Interviewer: The target is a type II toxin-antitoxin system PemK/MazF family toxin: MKISFEKGKLGKLSQGDLVWLDPNPVQGHEQGNYRPYVVISREETNRSNVVTLLPLTKTERKLPFRYPVEFSKYRGWVVIDQPRAFDLRDRFYQFDDEEFLSKAELGDILGRFKAIFF

The starting nanobody, numbered sequentially along its chain, is: QVQLVESGGGSVQAGGSLRLSCVASGDISNIIAYGWFRQAPGKEREGVAALITSSGIAYYADSVKGRFTVSLDNAKNTVYLQMNSLKPEDTALYYCAALKAIISGSTYDNLKMYWGQGTQVTVSA

Backbone model:
């Protein structure tokens, strides 16, 4: 587990990484309720600190845009049709560089993402 | 649900040392990390140090590496910040923080950060 002490300072995020961040930070810069996402933007884009993420949910829905995943600390579905962009310079976030999608899972998710939007 | 109480702040001359303490109480299950943050007047709150409870791995801001040490006494639920070679720019209100995993079933739902009230550190030239 890596924890940001300074906004935007944890280093590089890679496609498929599990990230925890607060999507609705409170006024006054305190961020206190972190939810899970997977990174889909490429590392070279992430160097700007603006990253594109797909939310994770524990709510099952029988849709082609819900992909089941199991991490050591999270089990649920990737919500492929709801991409979110976040600027990591204005928030704290946490990730564990041992918690990431397999190459097969990432390939499947990105393929479905492309089919929806391109 | 988690209460954090800092102590050990005070005034010291440059080059001096202080040891901050933070006692965690309440529902302290599943705290995955403790952190120290600071806020100087007119500045945003910044991270100083953090400790991962499961591994004991510590992280430090570049401005304090080699001078500050974070540690945890699990038996007392107390996290410490040993501050050596203090500089006037270390003057700030220092906050303890705890990152708690909120669990449903066998997996995490979310992570929640809890904050203490802060303890003042003043370093004179």
């Amino acid at each position: 587990m890596k924890i940001s002490f300074e906004k935007g300072k944890l280093g590089k995020l890679s496609q498929g990484d599990l990230v925890w961040l607060d999507p609705n930070p409170v006024q006054g810069h305190e961020q206190g309720n972190y939810r899970p996402y997977v990174v889909i933007s490429r590392e070279e884009t992430n160097r700007s600190n603006v990253v594109t993420l797909l939310p994770l949910t524990k709510t099952e829905r029988k849709l082609p845009f819900r992909y089941p995943v199991e991490f050591s600390k999270y089990r649920g579905w990737v919500v492929i049709d709801q991409p979110r962009a976040f600027d990591l310079r204005d928030r704290f976030y946490q990730f564990d560089d041992e918690e990431f999608l397999s190459k097969a899972e990432l390939g499947d998710i990105l393929g479905r993402f492309k089919a929806i939007f391109f | 649900q988690v209460q954090l109480v800092e102590s050990g702040g005070g005034s010291v001359q440059a080059g001096g040392s202080l040891r901050l303490s933070c006692v965690a109480s309440g529902d302290i299950s599943n705290i995955i990390a403790y952190g120290w943050f600071r806020q100087a007047p007119g500045k945003e709150r910044e991270g100083v140090a953090a400790l991962i409870t499961s591994s004991g791995i510590a992280y430090y801001a570049d401005s304090v590496k080699g001078r500050f040490t974070v540690s945890l006494d699990n038996a007392k639920n107390t996290v410490y910040l040993q501050m050596n070679s203090l500089k006037p720019e270390d003057t700030a209100l220092y906050y303890c923080a705890a990152l708690k995993a909120i669990i449903s079933g066998s997996t995490y739902d979310n992570l929640k950060m809890y904050w203490g009230q802060g303890t003042q550190v003043t370093v004179s030239a």

Designer: All structures and effects on binding here are computed predictions, plausible but unmeasured.

Interviewer: What happens with the binder substitutions tyrosine 59 to tryptophan and tyrosine 108 to lysine?

Designer: The variant greatly underperforms the start in silico. The tyrosines originally rest against the target, Tyr59 on Phe5 and Tyr108 on Trp20 and Lys73. No reliable pose emerges, so lost packing is only a possible cause.

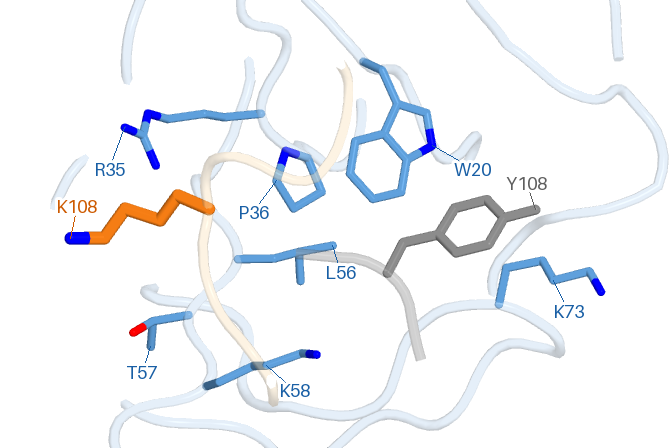
Tyrosine 108 to lysine, overlaid on the earlier pose, with the old side chain gray, the new orange, and target residues including Trp20, Lys58 and Lys73 blue. In every panel, a dashed line is a polar contact in that particular model; the text counts only contacts that most of the models share.

Interviewer: And tyrosine 59 to phenylalanine, aspartate 109 to glycine and leucine 111 to alanine?

Designer: That also underperforms badly, with no dependable pose. Glycine cannot keep Asp109's salt bridge to target Lys58, and alanine probably covers less of target Trp20 and Tyr34 than leucine does.

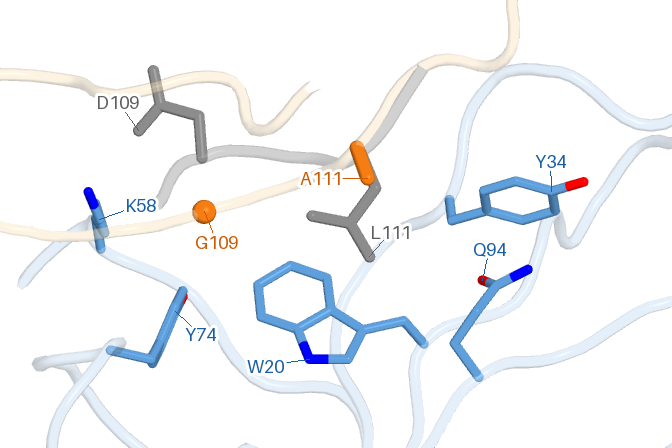
Leucine 111 to alanine and aspartate 109 to glycine, overlaid on the earlier pose near target Trp20, Tyr34 and Lys58.

Interviewer: What about alanine 50 to histidine, serine 104 to valine and serine 106 to lysine?

Designer: This outperforms the start in silico and becomes the working design. In CDR2, His50 keeps alanine's contact with target Phe5, and adds packing against target Ile3 and a hydrogen bond to its backbone. In CDR3, Val104 settles against target Lys58, which serine only grazes. These gains may outweigh losing Ser106's hydrogen bond to target Arg75 and Asp109's salt bridge to Lys58.

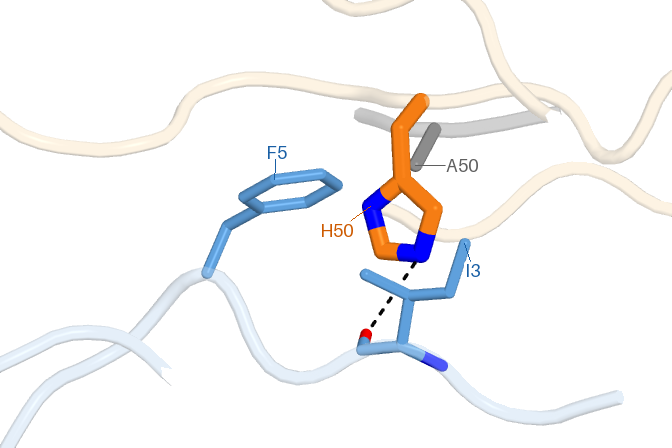
Alanine 50 to histidine beside target Ile3 and Phe5.

Interviewer: Tyrosine 59 to histidine with leucine 111 to tyrosine?

Designer: It underperforms the working design by far and cannot be placed confidently. Tyr59 now only brushes the target, whereas Leu111 nestles among target Trp20, Tyr34 and Gln94, where a larger, more polar ring may fit poorly.

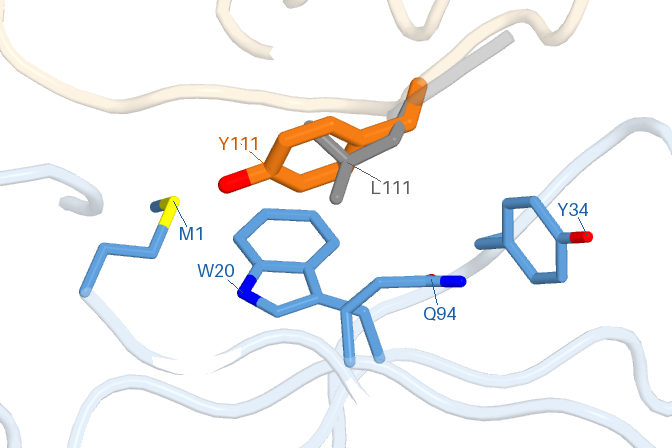
Leucine 111 to tyrosine, overlaid on the earlier pose near target Trp20, Tyr34 and Gln94.

Interviewer: Histidine 50 to glutamine, aspartate 109 to tryptophan and leucine 111 to methionine?

Designer: Together they underperform in silico. Gln50 preserves the hydrogen bond to target Ile3. Likelier costs are Trp109 giving up aspartate's current salt bridge with target Arg35, and Met111 trading packing on target Tyr34 and Gln94 for Met1.

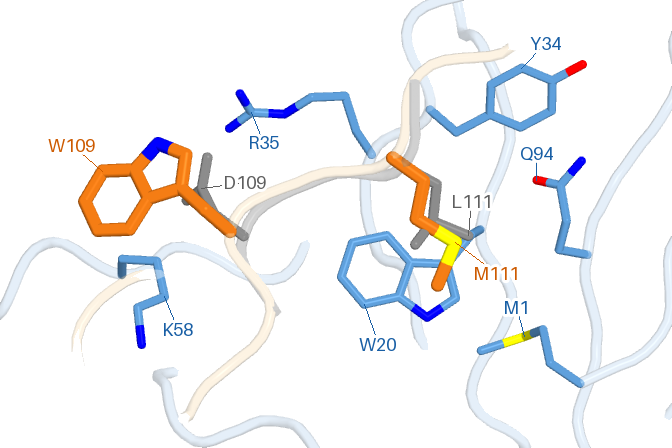
Leucine 111 to methionine and aspartate 109 to tryptophan near target Trp20, Tyr34 and Arg35.

Interviewer: How do leucine 99 to tyrosine and tyrosine 108 to glutamate fare?

Designer: They underperform severely, leaving the pose uncertain. Leu99 lies against target Ile3, Tyr34 and Gln94, where tyrosine may be too bulky, while glutamate replaces a ring on target Trp20 with a charge.

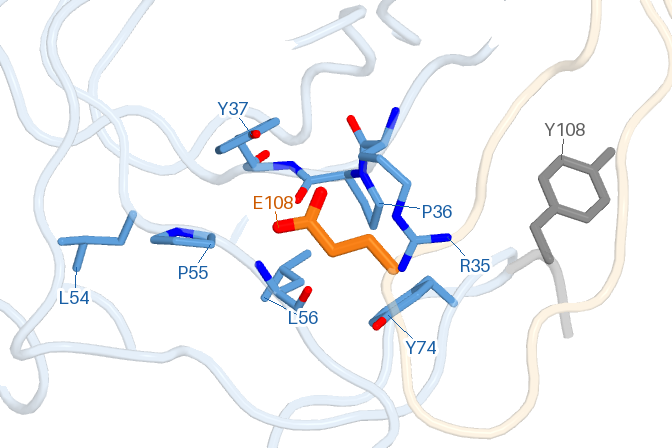
Tyrosine 108 to glutamate, overlaid on the earlier pose near target Arg35, Pro36 and Tyr74.

Interviewer: Tyrosine 108 to isoleucine and leucine 111 to isoleucine?

Designer: The variant underperforms by a wide margin. Both positions still touch target Trp20, but Ile108 loses a backbone hydrogen bond to target Lys58, and Ile111 exchanges target Gln94 for Met1. Hydrophobic character alone seems insufficient here.

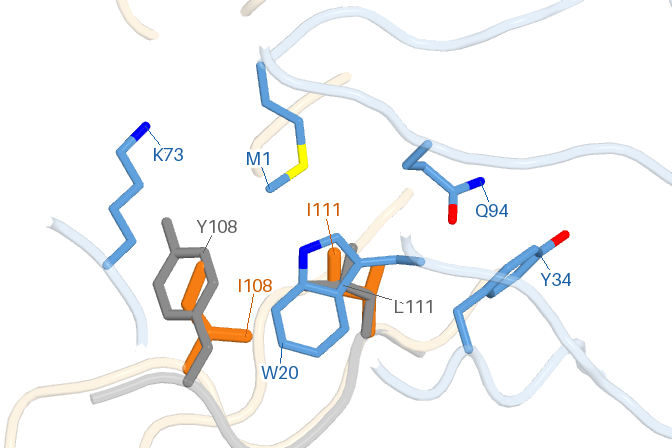
Leucine 111 to isoleucine and tyrosine 108 to isoleucine near target Trp20, Tyr34 and Lys73.

Interviewer: Isoleucine 57 to threonine, threonine 107 to leucine and asparagine 110 to glycine?

Designer: In silico, that underperforms. Leu107, lacking a hydroxyl, loses hydrogen bonds to target Lys58 and the Arg75 backbone, and Gly110 loses one to target Asn33. Position 57 makes no lasting contact either way.

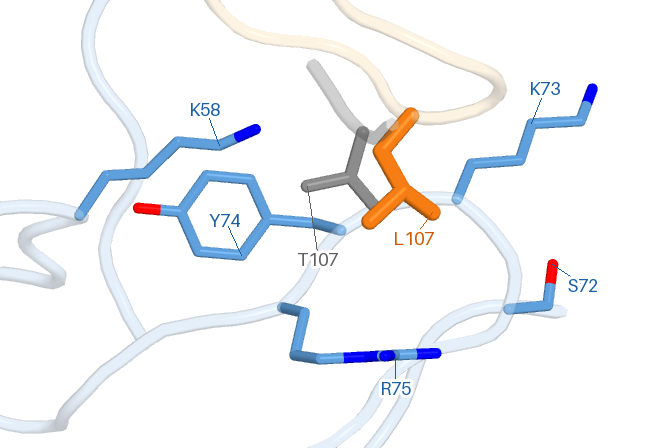
Threonine 107 to leucine among target Lys58, Lys73, Tyr74 and Arg75.

Interviewer: What of isoleucine 52 to threonine with asparagine 110 to phenylalanine?

Designer: The pair outperforms the working design in silico, and both carry forward. Phe110 replaces the hydrogen bond to target Asn33 with packing and stays against target Arg35. Thr52 leaves target Ile3, barely reaching Met1, while Val104 gains a backbone hydrogen bond to target Lys58. Neither substitution can take sole credit.

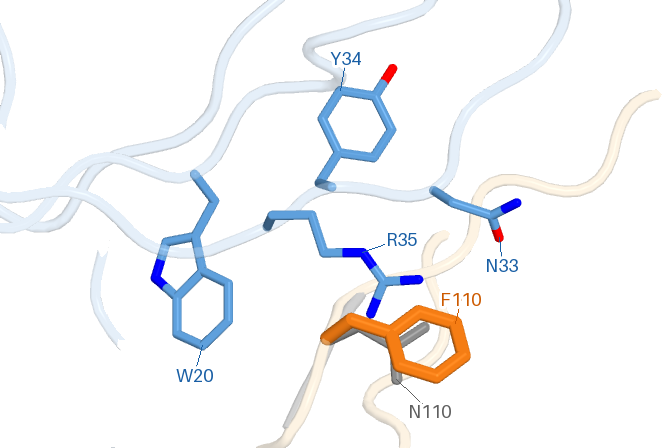
Asparagine 110 to phenylalanine beside target Asn33 and Arg35.

Interviewer: Tyrosine 108 to leucine, aspartate 109 to glutamate and leucine 111 to aspartate?

Designer: This underperforms heavily, without a trustworthy pose. Asp111 would bring a charge to the largely nonpolar patch of target Met1, Trp20 and Tyr34, which is probably costly. Tyr108's ring also goes, and Asp109, against target Lys58, is lengthened.

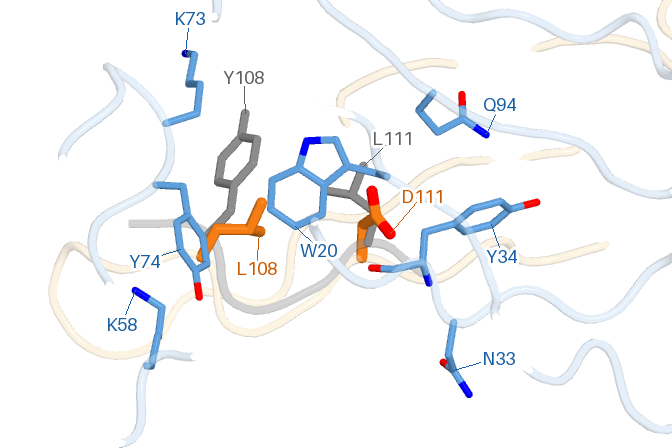
Leucine 111 to aspartate and tyrosine 108 to leucine, overlaid on the earlier pose near target Trp20, Tyr34 and Lys73.

Interviewer: Threonine 107 to glutamine and tyrosine 108 to methionine?

Designer: They greatly underperform in silico. Met108 retains tyrosine's contacts, but Gln107 swaps threonine's hydrogen bonds to target Lys58 and Arg75 for one to the Tyr74 backbone. Binder Val104 also lets go of Lys58, suggesting a less well anchored loop.

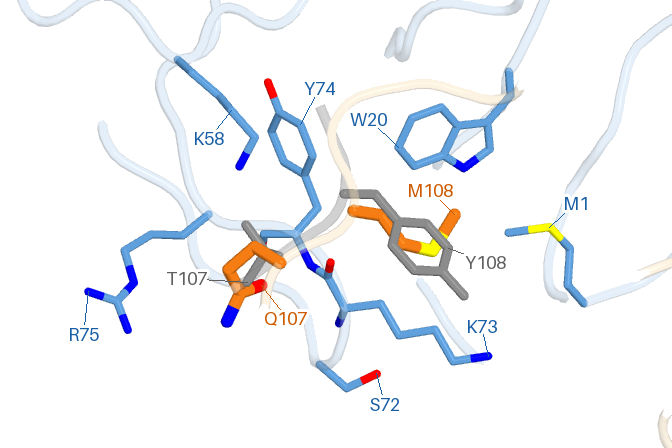
Tyrosine 108 to methionine and threonine 107 to glutamine near target Trp20, Lys58 and Tyr74.

Interviewer: And histidine 50 to alanine with leucine 111 to phenylalanine?

Designer: That variant underperforms. Ala50 still touches target Phe5 but loses both packing and hydrogen bonding to Ile3. Phe111 keeps leucine's partners except target Gln94. Either loss could matter.

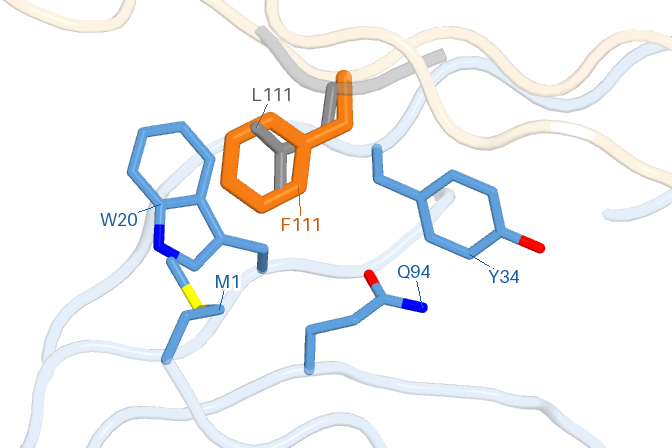
Leucine 111 to phenylalanine among target Met1, Trp20, Tyr34 and Gln94.

Interviewer: Glycine 35 to serine and isoleucine 57 to threonine?

Designer: This outperforms in silico and becomes the working design. Neither position steadily touches the target before or after, so direct contacts don't explain it. Elsewhere, binder Phe37 gains target Ile3, Tyr59 regains target Phe5, and His50's hydrogen bond moves to the backbone of target Met1.

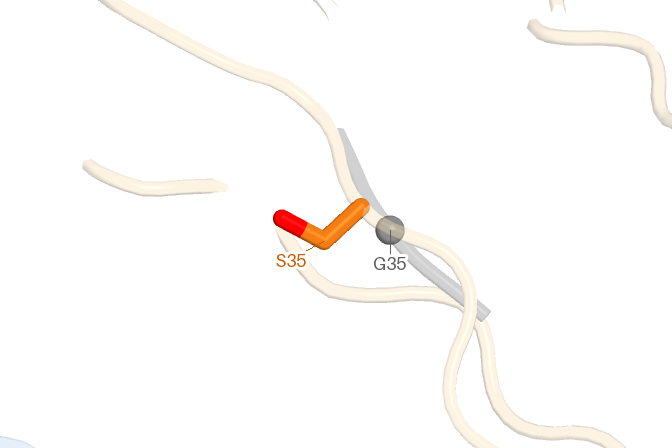
Glycine 35 to serine, with no target residue near enough to draw.

Interviewer: What about tyrosine 59 to glutamate and methionine 113 to tyrosine?

Designer: It underperforms by a large margin. Glu59 keeps target Phe5 but loses Lys2. Tyr113 stays on target Tyr34 and reaches Ile3, yet forfeits a backbone hydrogen bond with target Gly32, perhaps because the ring displaces the loop.

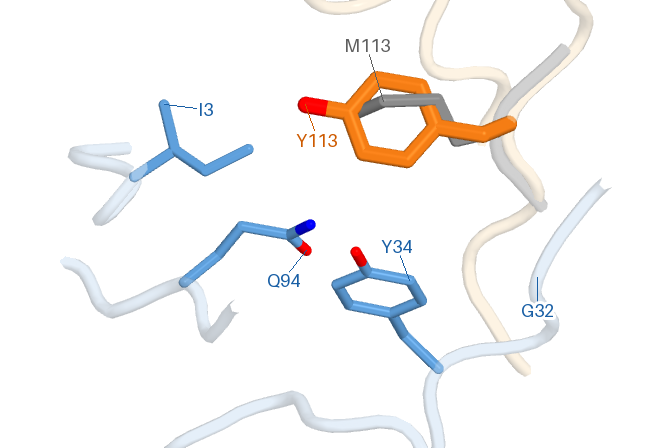
Methionine 113 to tyrosine near target Ile3, Gly32 and Tyr34.

Interviewer: Phenylalanine 110 to tyrosine with lysine 112 to leucine?

Designer: The combination underperforms in silico. Phe110 and Lys112 only skim the target in the working design, whereas Tyr110 leans on target Arg35 and Leu112 on target Gln31 and Asn33. That added contact leaves the result unexplained.

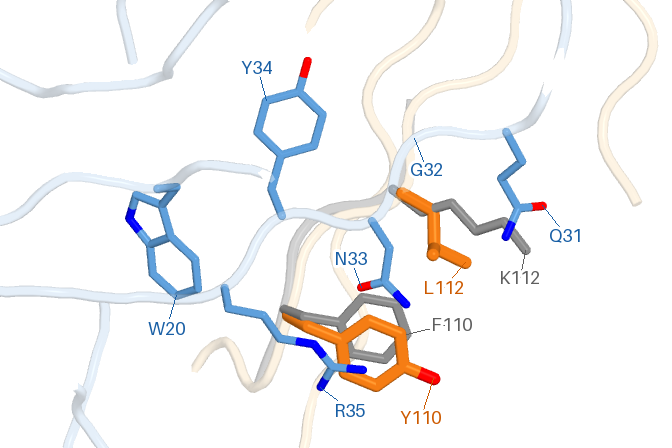
Phenylalanine 110 to tyrosine and lysine 112 to leucine near target Gln31, Asn33 and Arg35.

Interviewer: Histidine 50 to tyrosine and leucine 111 to alanine?

Designer: These underperform severely. Tyr50 leaves target Met1, Lys2 and Ile3 for Gln94 and the Phe95 backbone, while the small Ala111 loses target Met1 and Gln94. The binder shifts, breaking Glu44's salt bridge to target Lys7 and Gly47's backbone hydrogen bond with target Phe5.

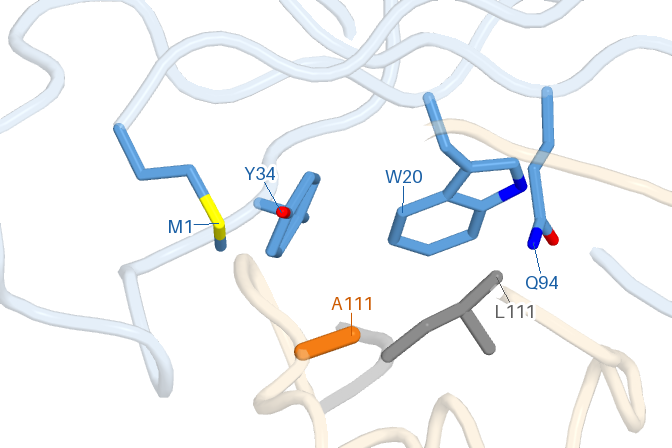
Leucine 111 to alanine among target Met1, Trp20, Tyr34 and Gln94.

Interviewer: Leucine 99 to tyrosine with leucine 111 to phenylalanine?

Designer: In silico it underperforms greatly, and no convincing pose forms. Both leucines contact target Gln94, so two larger rings may crowd that spot.

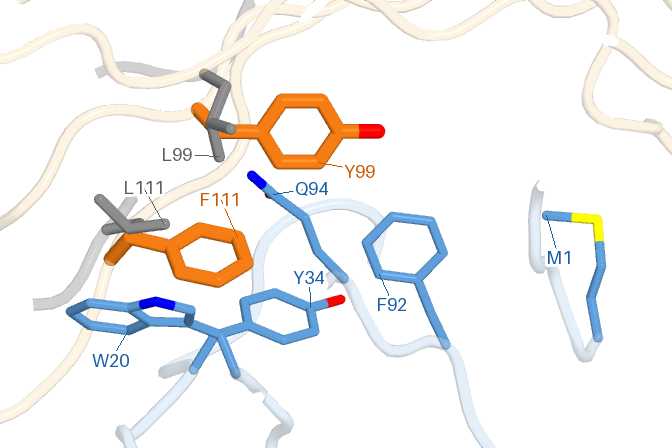
Leucine 111 to phenylalanine and leucine 99 to tyrosine, overlaid on the earlier pose near target Trp20, Tyr34 and Gln94.

Interviewer: Which design is best overall?

Designer: The working design with Ser35, His50, Thr52, Thr57, Val104, Lys106 and Phe110. It far outperforms the start in silico, with a confidently predicted interface: QVQLVESGGGSVQAGGSLRLSCVASGDISNIIAYSWFRQAPGKEREGVAHLTTSSGTAYYADSVKGRFTVSLDNAKNTVYLQMNSLKPEDTALYYCAALKAIIVGKTYDFLKMYWGQGTQVTVSA

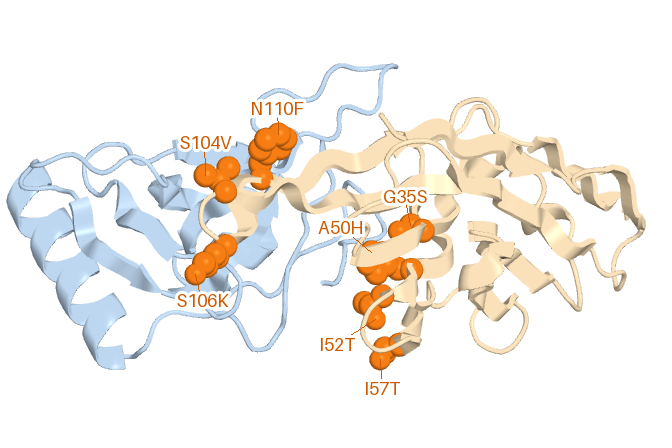
The final complex, with the target pale blue, the binder pale orange, and side chains that differ from the start as orange spheres.

Interviewer: What does this target want from a binder?

Designer: The predictions favor a CDR3 that covers target Trp20 with aromatic Tyr108 and aliphatic Leu111, while those residues and Met113 pair their backbones with target Lys73, Tyr34 and Gly32, respectively. They also favor a small hydrogen-bonding threonine at 107 and a compact valine at 104 beside target Lys58. Along the target's N-terminal stretch, His50 offers both packing and a hydrogen bond, supported by Tyr59's ring and the framework's Glu44 and Gly47.

Substitutions always come in groups here, so individual preferences are inferences. Still, every variant replacing Tyr108 or Leu111 underperforms in silico, even with similar hydrophobic side chains. The predictions argue against charge at either position, tyrosine at 99, and giving up the hydrogen bonds of Thr107 or Met113.